Researcher: The target is a DUF424 family protein from Candidatus Nanopusillus sp.: MRAYINIYESLQGKIITLCDEELLGRTIKQSDMKYNIGEFYKGELVNLSKVDKEFFEDVSSIHAIGKNVIKRLLDIGIINREDLNKVRYIGDVPILLIFYV

The starting nanobody, numbered sequentially rather than by an antibody scheme, is: QVQLVESGGGLVQAGGSLTLSCVASGRTAGLLAMGWFRQAPGKEREFVAAIRLLSDSTNYADSVKGRFTISRDDAKNTVYLQMNSLKPEETAVYYCAASVRPGGYDLVAAYAYWGQGTQVTVSS

Structure prediction before any mutation:
Amino acid sequence: MRAYINIYESLQGKIITLCDEELLGRTIKQSDMKYNIGEFYKGELVNLSKVDKEFFEDVSSIHAIGKNVIKRLLDIGIINREDLNKVRYIGDVPILLIFYV
Amino acid sequence: QVQLVESGGGLVQAGGSLTLSCVASGRTAGLLAMGWFRQAPGKEREFVAAIRLLSDSTNYADSVKGRFTISRDDAKNTVYLQMNSLKPEETAVYYCAASVRPGGYDLVAAYAYWGQGTQVTVSS
């Protein structure tokens, strides 16, 4: 299972984006609203099985879009079951934003 | 906070082979790529090969394609450069490098961490 990962530096730490491979470049819809999954999520295509908890050291926020990246974050213990209550949907696409400071 | 130590350099006859190793230690969890560069006397440091640690995708300089192979040991934070059919003009100090940001892995500027280098001398 593959995904795009990008890293941005901030004063509070790293901002890490994760996007399921198939979602980058798509326009997703809810009602009459459209959202294009674009450059913010564009990064390096990686194998999610190689992304472990230690990769997220010093992270200040996580921006995840797609069921596979969210599942990986849960599987490696970056998020817990309570964090799943923060998932939002645009159509059938799950989005999770987590801020640590 | 990442240390890189190269080994495996030495003297070899033209047409011969060497394997270089690079061990990464310290805070290695954020590394995205490791690569090899070389610098001959009086020349600028040039790209040889890179491997992306989260995909195992590889890139090579045109001058070494088909003769050099970059690989890694998943368990040991170690990257290898197998160099076959070596040429005298490949005499250089070979440097291991590591990156923490996506992209540009054929560019010196993309790498935050560097080893001290290992000498490779290819005799005629």

Modeller: Every structure and outcome here comes from prediction, not from laboratory measurement.

Researcher: What does P102A, in the nanobody's CDR3, do?

Modeller: Predicted affinity decreases sharply, and the candidate cannot be placed reliably. P102 only grazes target I5, N6 and E44, so its ring may matter more for holding the loop's shape.

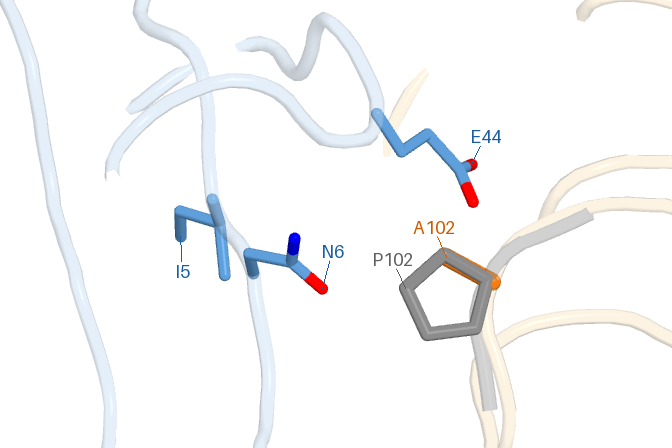
P102A overlaid on the earlier pose near target I5, N6 and E44, with the old side chain gray, the new one orange and target residues blue. Only one of the repeated predictions is pictured each time, with dashes for its possible hydrogen bonds; the text goes by what most predictions agree on, which may be fewer bonds.

Researcher: And R27Y, in CDR1?

Modeller: It is far inferior by the score, with no dependable binding mode. R27 forms salt bridges with E57 and D58 in a target loop, which uncharged tyrosine cannot do.

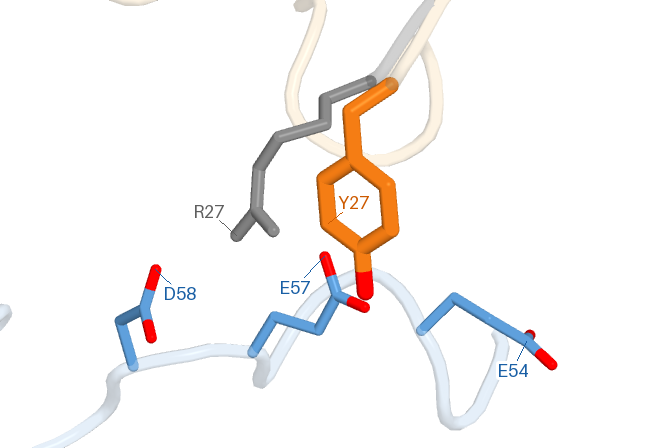
R27Y overlaid on the earlier pose near target E54, E57 and D58.

Researcher: What about G103L, in CDR3?

Modeller: The modelled interface deteriorates badly, leaving the placement uncertain. G103 just brushes target E44, so contacts explain little. The loop may need a backbone bend that glycine adopts more easily than leucine.

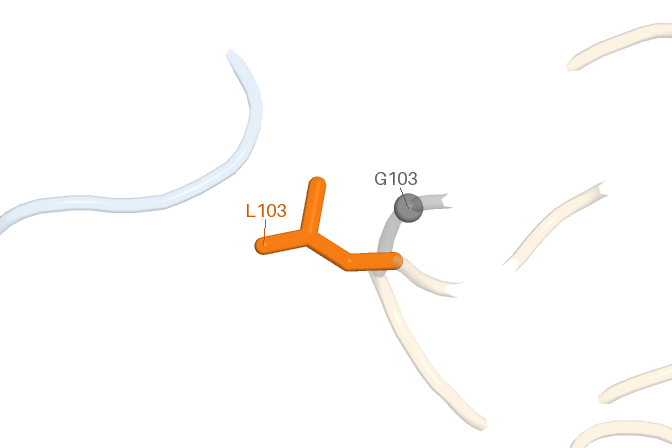
G103L, with no target residue close enough to be drawn.

Researcher: How does L54F fare, in CDR2?

Modeller: It is predicted to diminish binding greatly, and no convincing complex emerges. L54 nestles against target V46, K50 and F55, while its backbone hydrogen-bonds to that of target N47. Phenylalanine is also hydrophobic, but its rigid ring may not fit there.

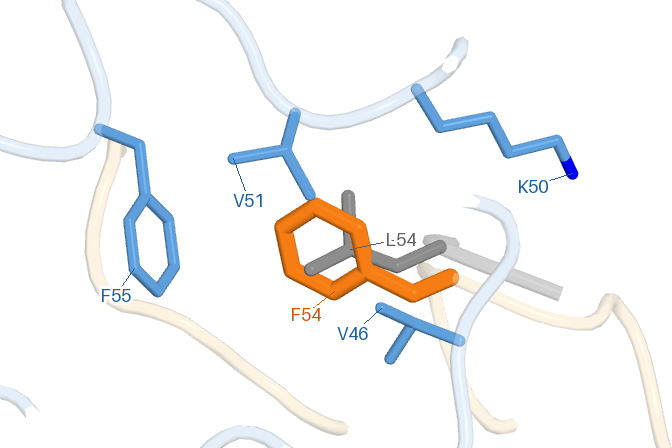
L54F beside target V46, K50, V51 and F55.

Researcher: What happens with P102H?

Modeller: Predicted affinity decreases steeply, with no trustworthy pose. Alanine and histidine differ widely in size, yet neither substitutes for proline beside target I5, N6 and E44. That suggests the backbone constraint is what counts.

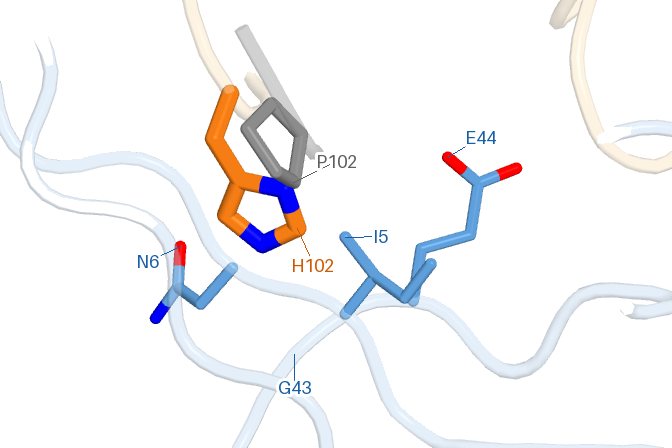
P102H beside target I5, N6, G43 and E44.

Researcher: And R27N?

Modeller: The candidate is much inferior by the score and has no settled position on the target. Asparagine can hydrogen-bond, but it is short and neutral, so polarity alone seems insufficient opposite target E57 and D58.

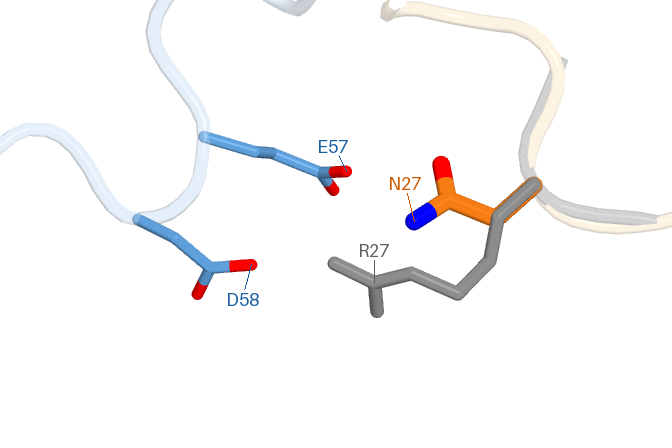
R27N overlaid on the earlier pose near target E57 and D58.

Researcher: What about R27K?

Modeller: Predicted affinity is essentially unchanged. Lysine keeps the salt bridge to target D58 and gives up the one to E57. Taken with tyrosine and asparagine, this points to positive charge as the requirement. The starting design remains the incumbent.

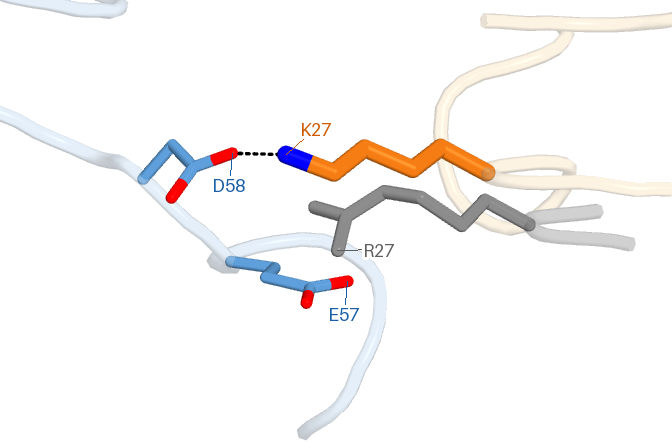
R27K beside target E57 and D58.

Researcher: What does L32M do, in CDR1?

Modeller: The modelled interface improves, and this candidate becomes the incumbent. Leucine rests against target F55, whereas methionine lies against target I7 and E44. Binder P102 also settles against E44. The flexible, unbranched side chain plausibly lets the surfaces fit more closely.

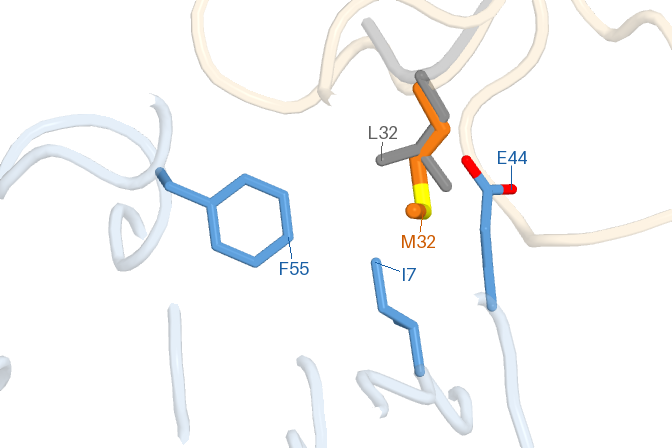
L32M beside target I7, E44 and F55.

Researcher: And Y105A, in CDR3?

Modeller: It is predicted to boost binding, so it joins L32M in the incumbent. Tyrosine leans on target E44 and hydrogen-bonds to it, while alanine makes no lasting contact. However, binder R52 now forms a salt bridge with E44, and binder M32 reaches target F55. Removing the ring may free the glutamate for a charged partner.

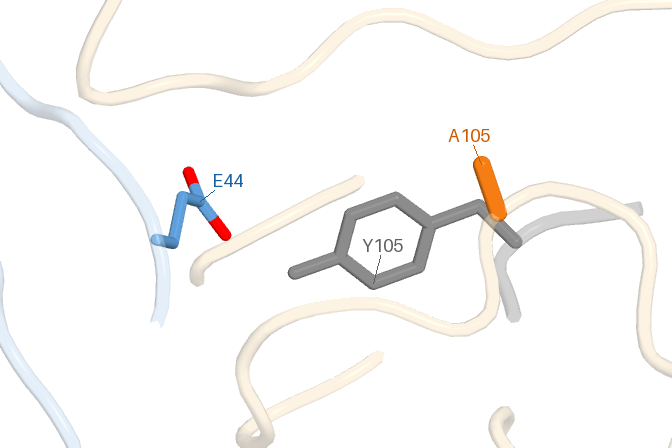
Y105A beside target E44.

Researcher: How does G30K fare, in CDR1?

Modeller: Predicted affinity increases, and the incumbent takes on this replacement too. Glycine hardly meets target F55. Lysine lies along target E57, hydrogen-bonds to its backbone and forms a salt bridge with target D58. Engaging that acidic loop apparently outweighs sitting near the like charge of target K14.

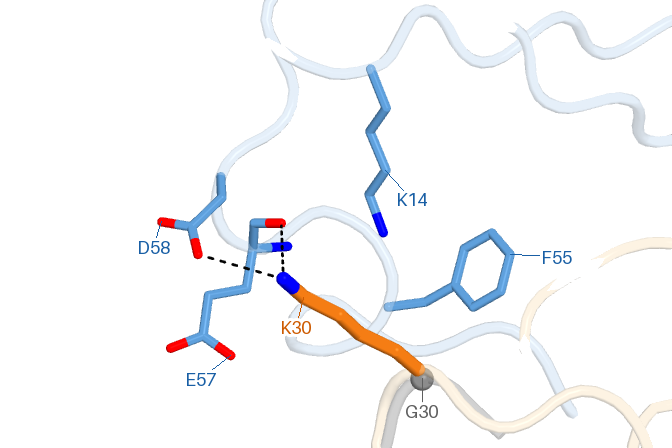
G30K beside target K14, F55, E57 and D58.

Researcher: What about V108A, in CDR3?

Modeller: The candidate is about level with the incumbent by the score, and is not kept. Neither valine nor alanine touches the target consistently. The bridge from binder K30 to target D58 disappears, so that pairing may not be essential by itself.

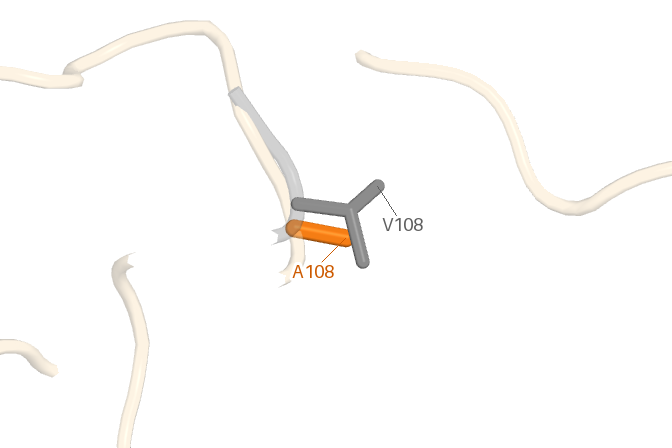
V108A, with no target residue near enough to appear.

Researcher: What does P102A do on the present incumbent?

Modeller: The modelled interface again deteriorates severely, and the docking becomes unreliable. By now P102 sits against target N6, I7 and E44, so alanine probably sacrifices both surface contact and loop rigidity.

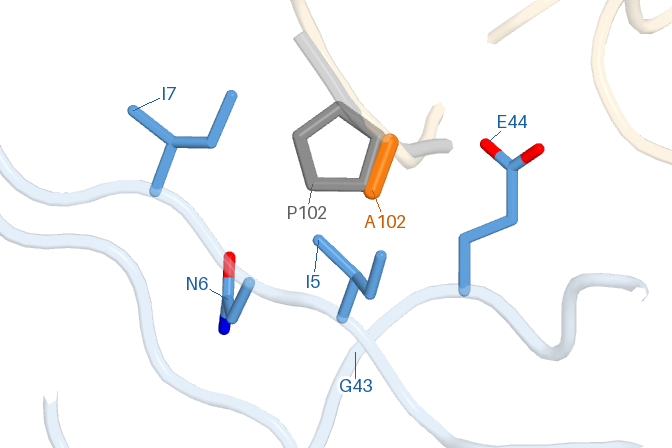
P102A overlaid on the earlier pose near target I5, N6, I7, G43 and E44.

Researcher: And R52H, in CDR2?

Modeller: Predicted affinity decreases. Histidine still touches target E44 and hydrogen-bonds to it, but arginine's salt bridge is gone. Binder K30 also loses its hydrogen bond to the backbone of target E57. A shorter, mostly neutral side chain seems a poorer partner for the glutamate.

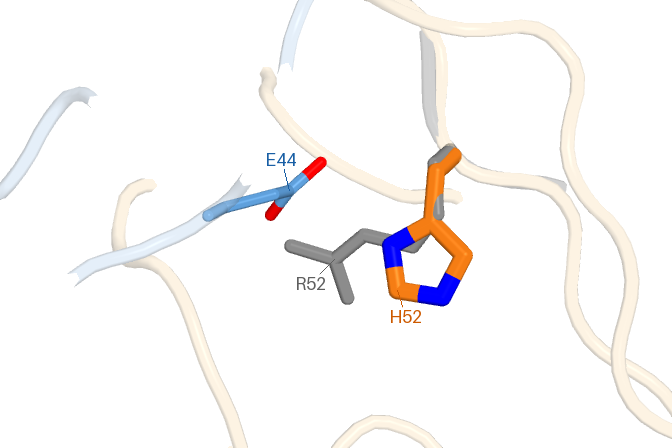
R52H beside target E44.

Researcher: What happens with S55D, also in CDR2?

Modeller: This replacement is predicted to diminish binding drastically, with no credible pose. Serine only skims target L45, V46 and K50. Aspartate might be expected to pair with that lysine, so the contacts leave the result unexplained. Its charge may be poorly accommodated near the hydrophobic residues or target E44.

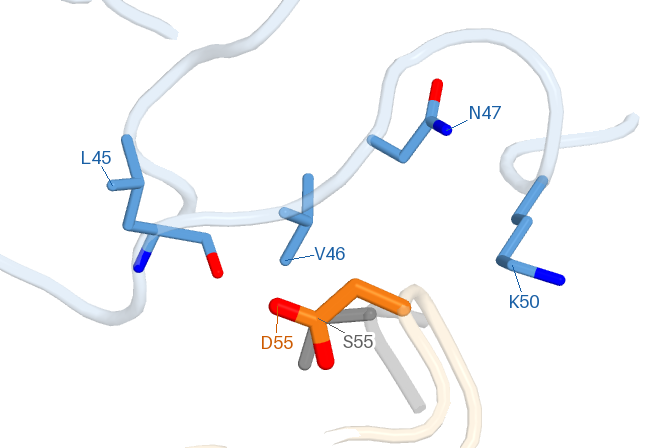
S55D overlaid on the earlier pose near target L45, V46, N47 and K50.

Researcher: What about R52G?

Modeller: It is inferior to the incumbent by the score. The salt bridge to target E44 gives way to marginal contact, although binder S55 gains a hydrogen bond to E44. Binder K30 loses its hold on target E57 and is no longer close to target K14. As with histidine, a hydrogen bond seems not to make up for the lost charge pair.

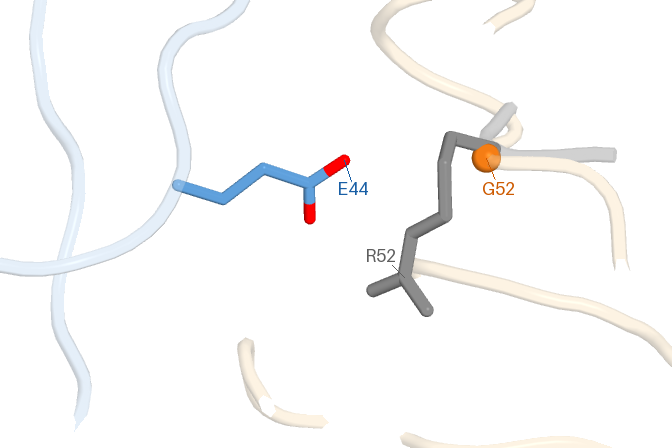
R52G beside target E44.

Researcher: And L54A?

Modeller: Predicted affinity decreases heavily, and the nanobody's placement is in doubt. Alanine is probably too small to fill leucine's space among target V46, K50 and F55. Since phenylalanine also fares badly, the site appears to select for size and shape.

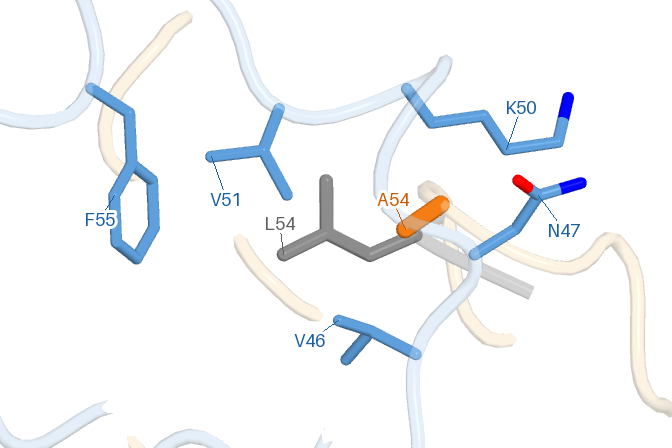
L54A overlaid on the earlier pose near target V46, N47, K50, V51 and F55.

Researcher: Which design is best overall?

Modeller: The incumbent carrying L32M, Y105A and G30K is far superior to the start by the score, and its interface is predicted with confidence. Its sequence is: QVQLVESGGGLVQAGGSLTLSCVASGRTAKLMAMGWFRQAPGKEREFVAAIRLLSDSTNYADSVKGRFTISRDDAKNTVYLQMNSLKPEETAVYYCAASVRPGGADLVAAYAYWGQGTQVTVSS

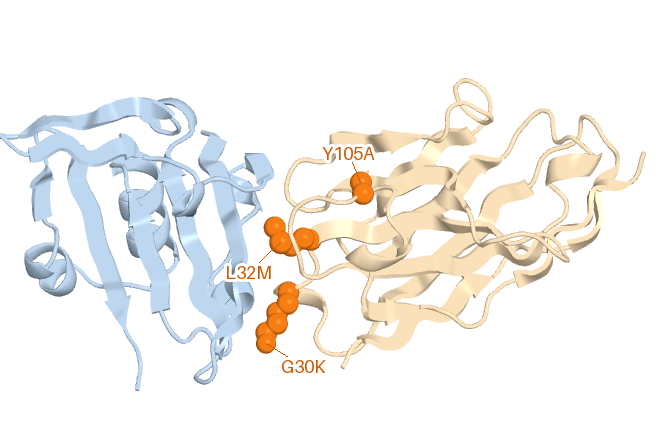
The whole final complex, with the target pale blue, the binder pale orange and side chains that differ from the start shown as orange spheres.

Researcher: What does this target want from a binder?

Modeller: The predictions favor positive charges facing its acidic residues. Binder position 27 takes arginine or lysine toward target D58, binder K30 engages target E57 and D58, and binder R52 pairs with target E44, helped by alanine in place of tyrosine at 105.

They also favor well-fitted nonpolar side chains: leucine at 54 among target V46, K50 and F55, methionine at 32 against F55, and proline at 102 against target N6, I7 and E44. Binder A29 contacts target E54, and binder D56 and R101 form salt bridges with target K50 and E9 respectively, but these positions are untested.

The replacements to avoid, on these predictions, are those that remove the charge at 27 or 52, enlarge or shrink L54, put aspartate at 55, or displace P102 or G103, which probably shape CDR3.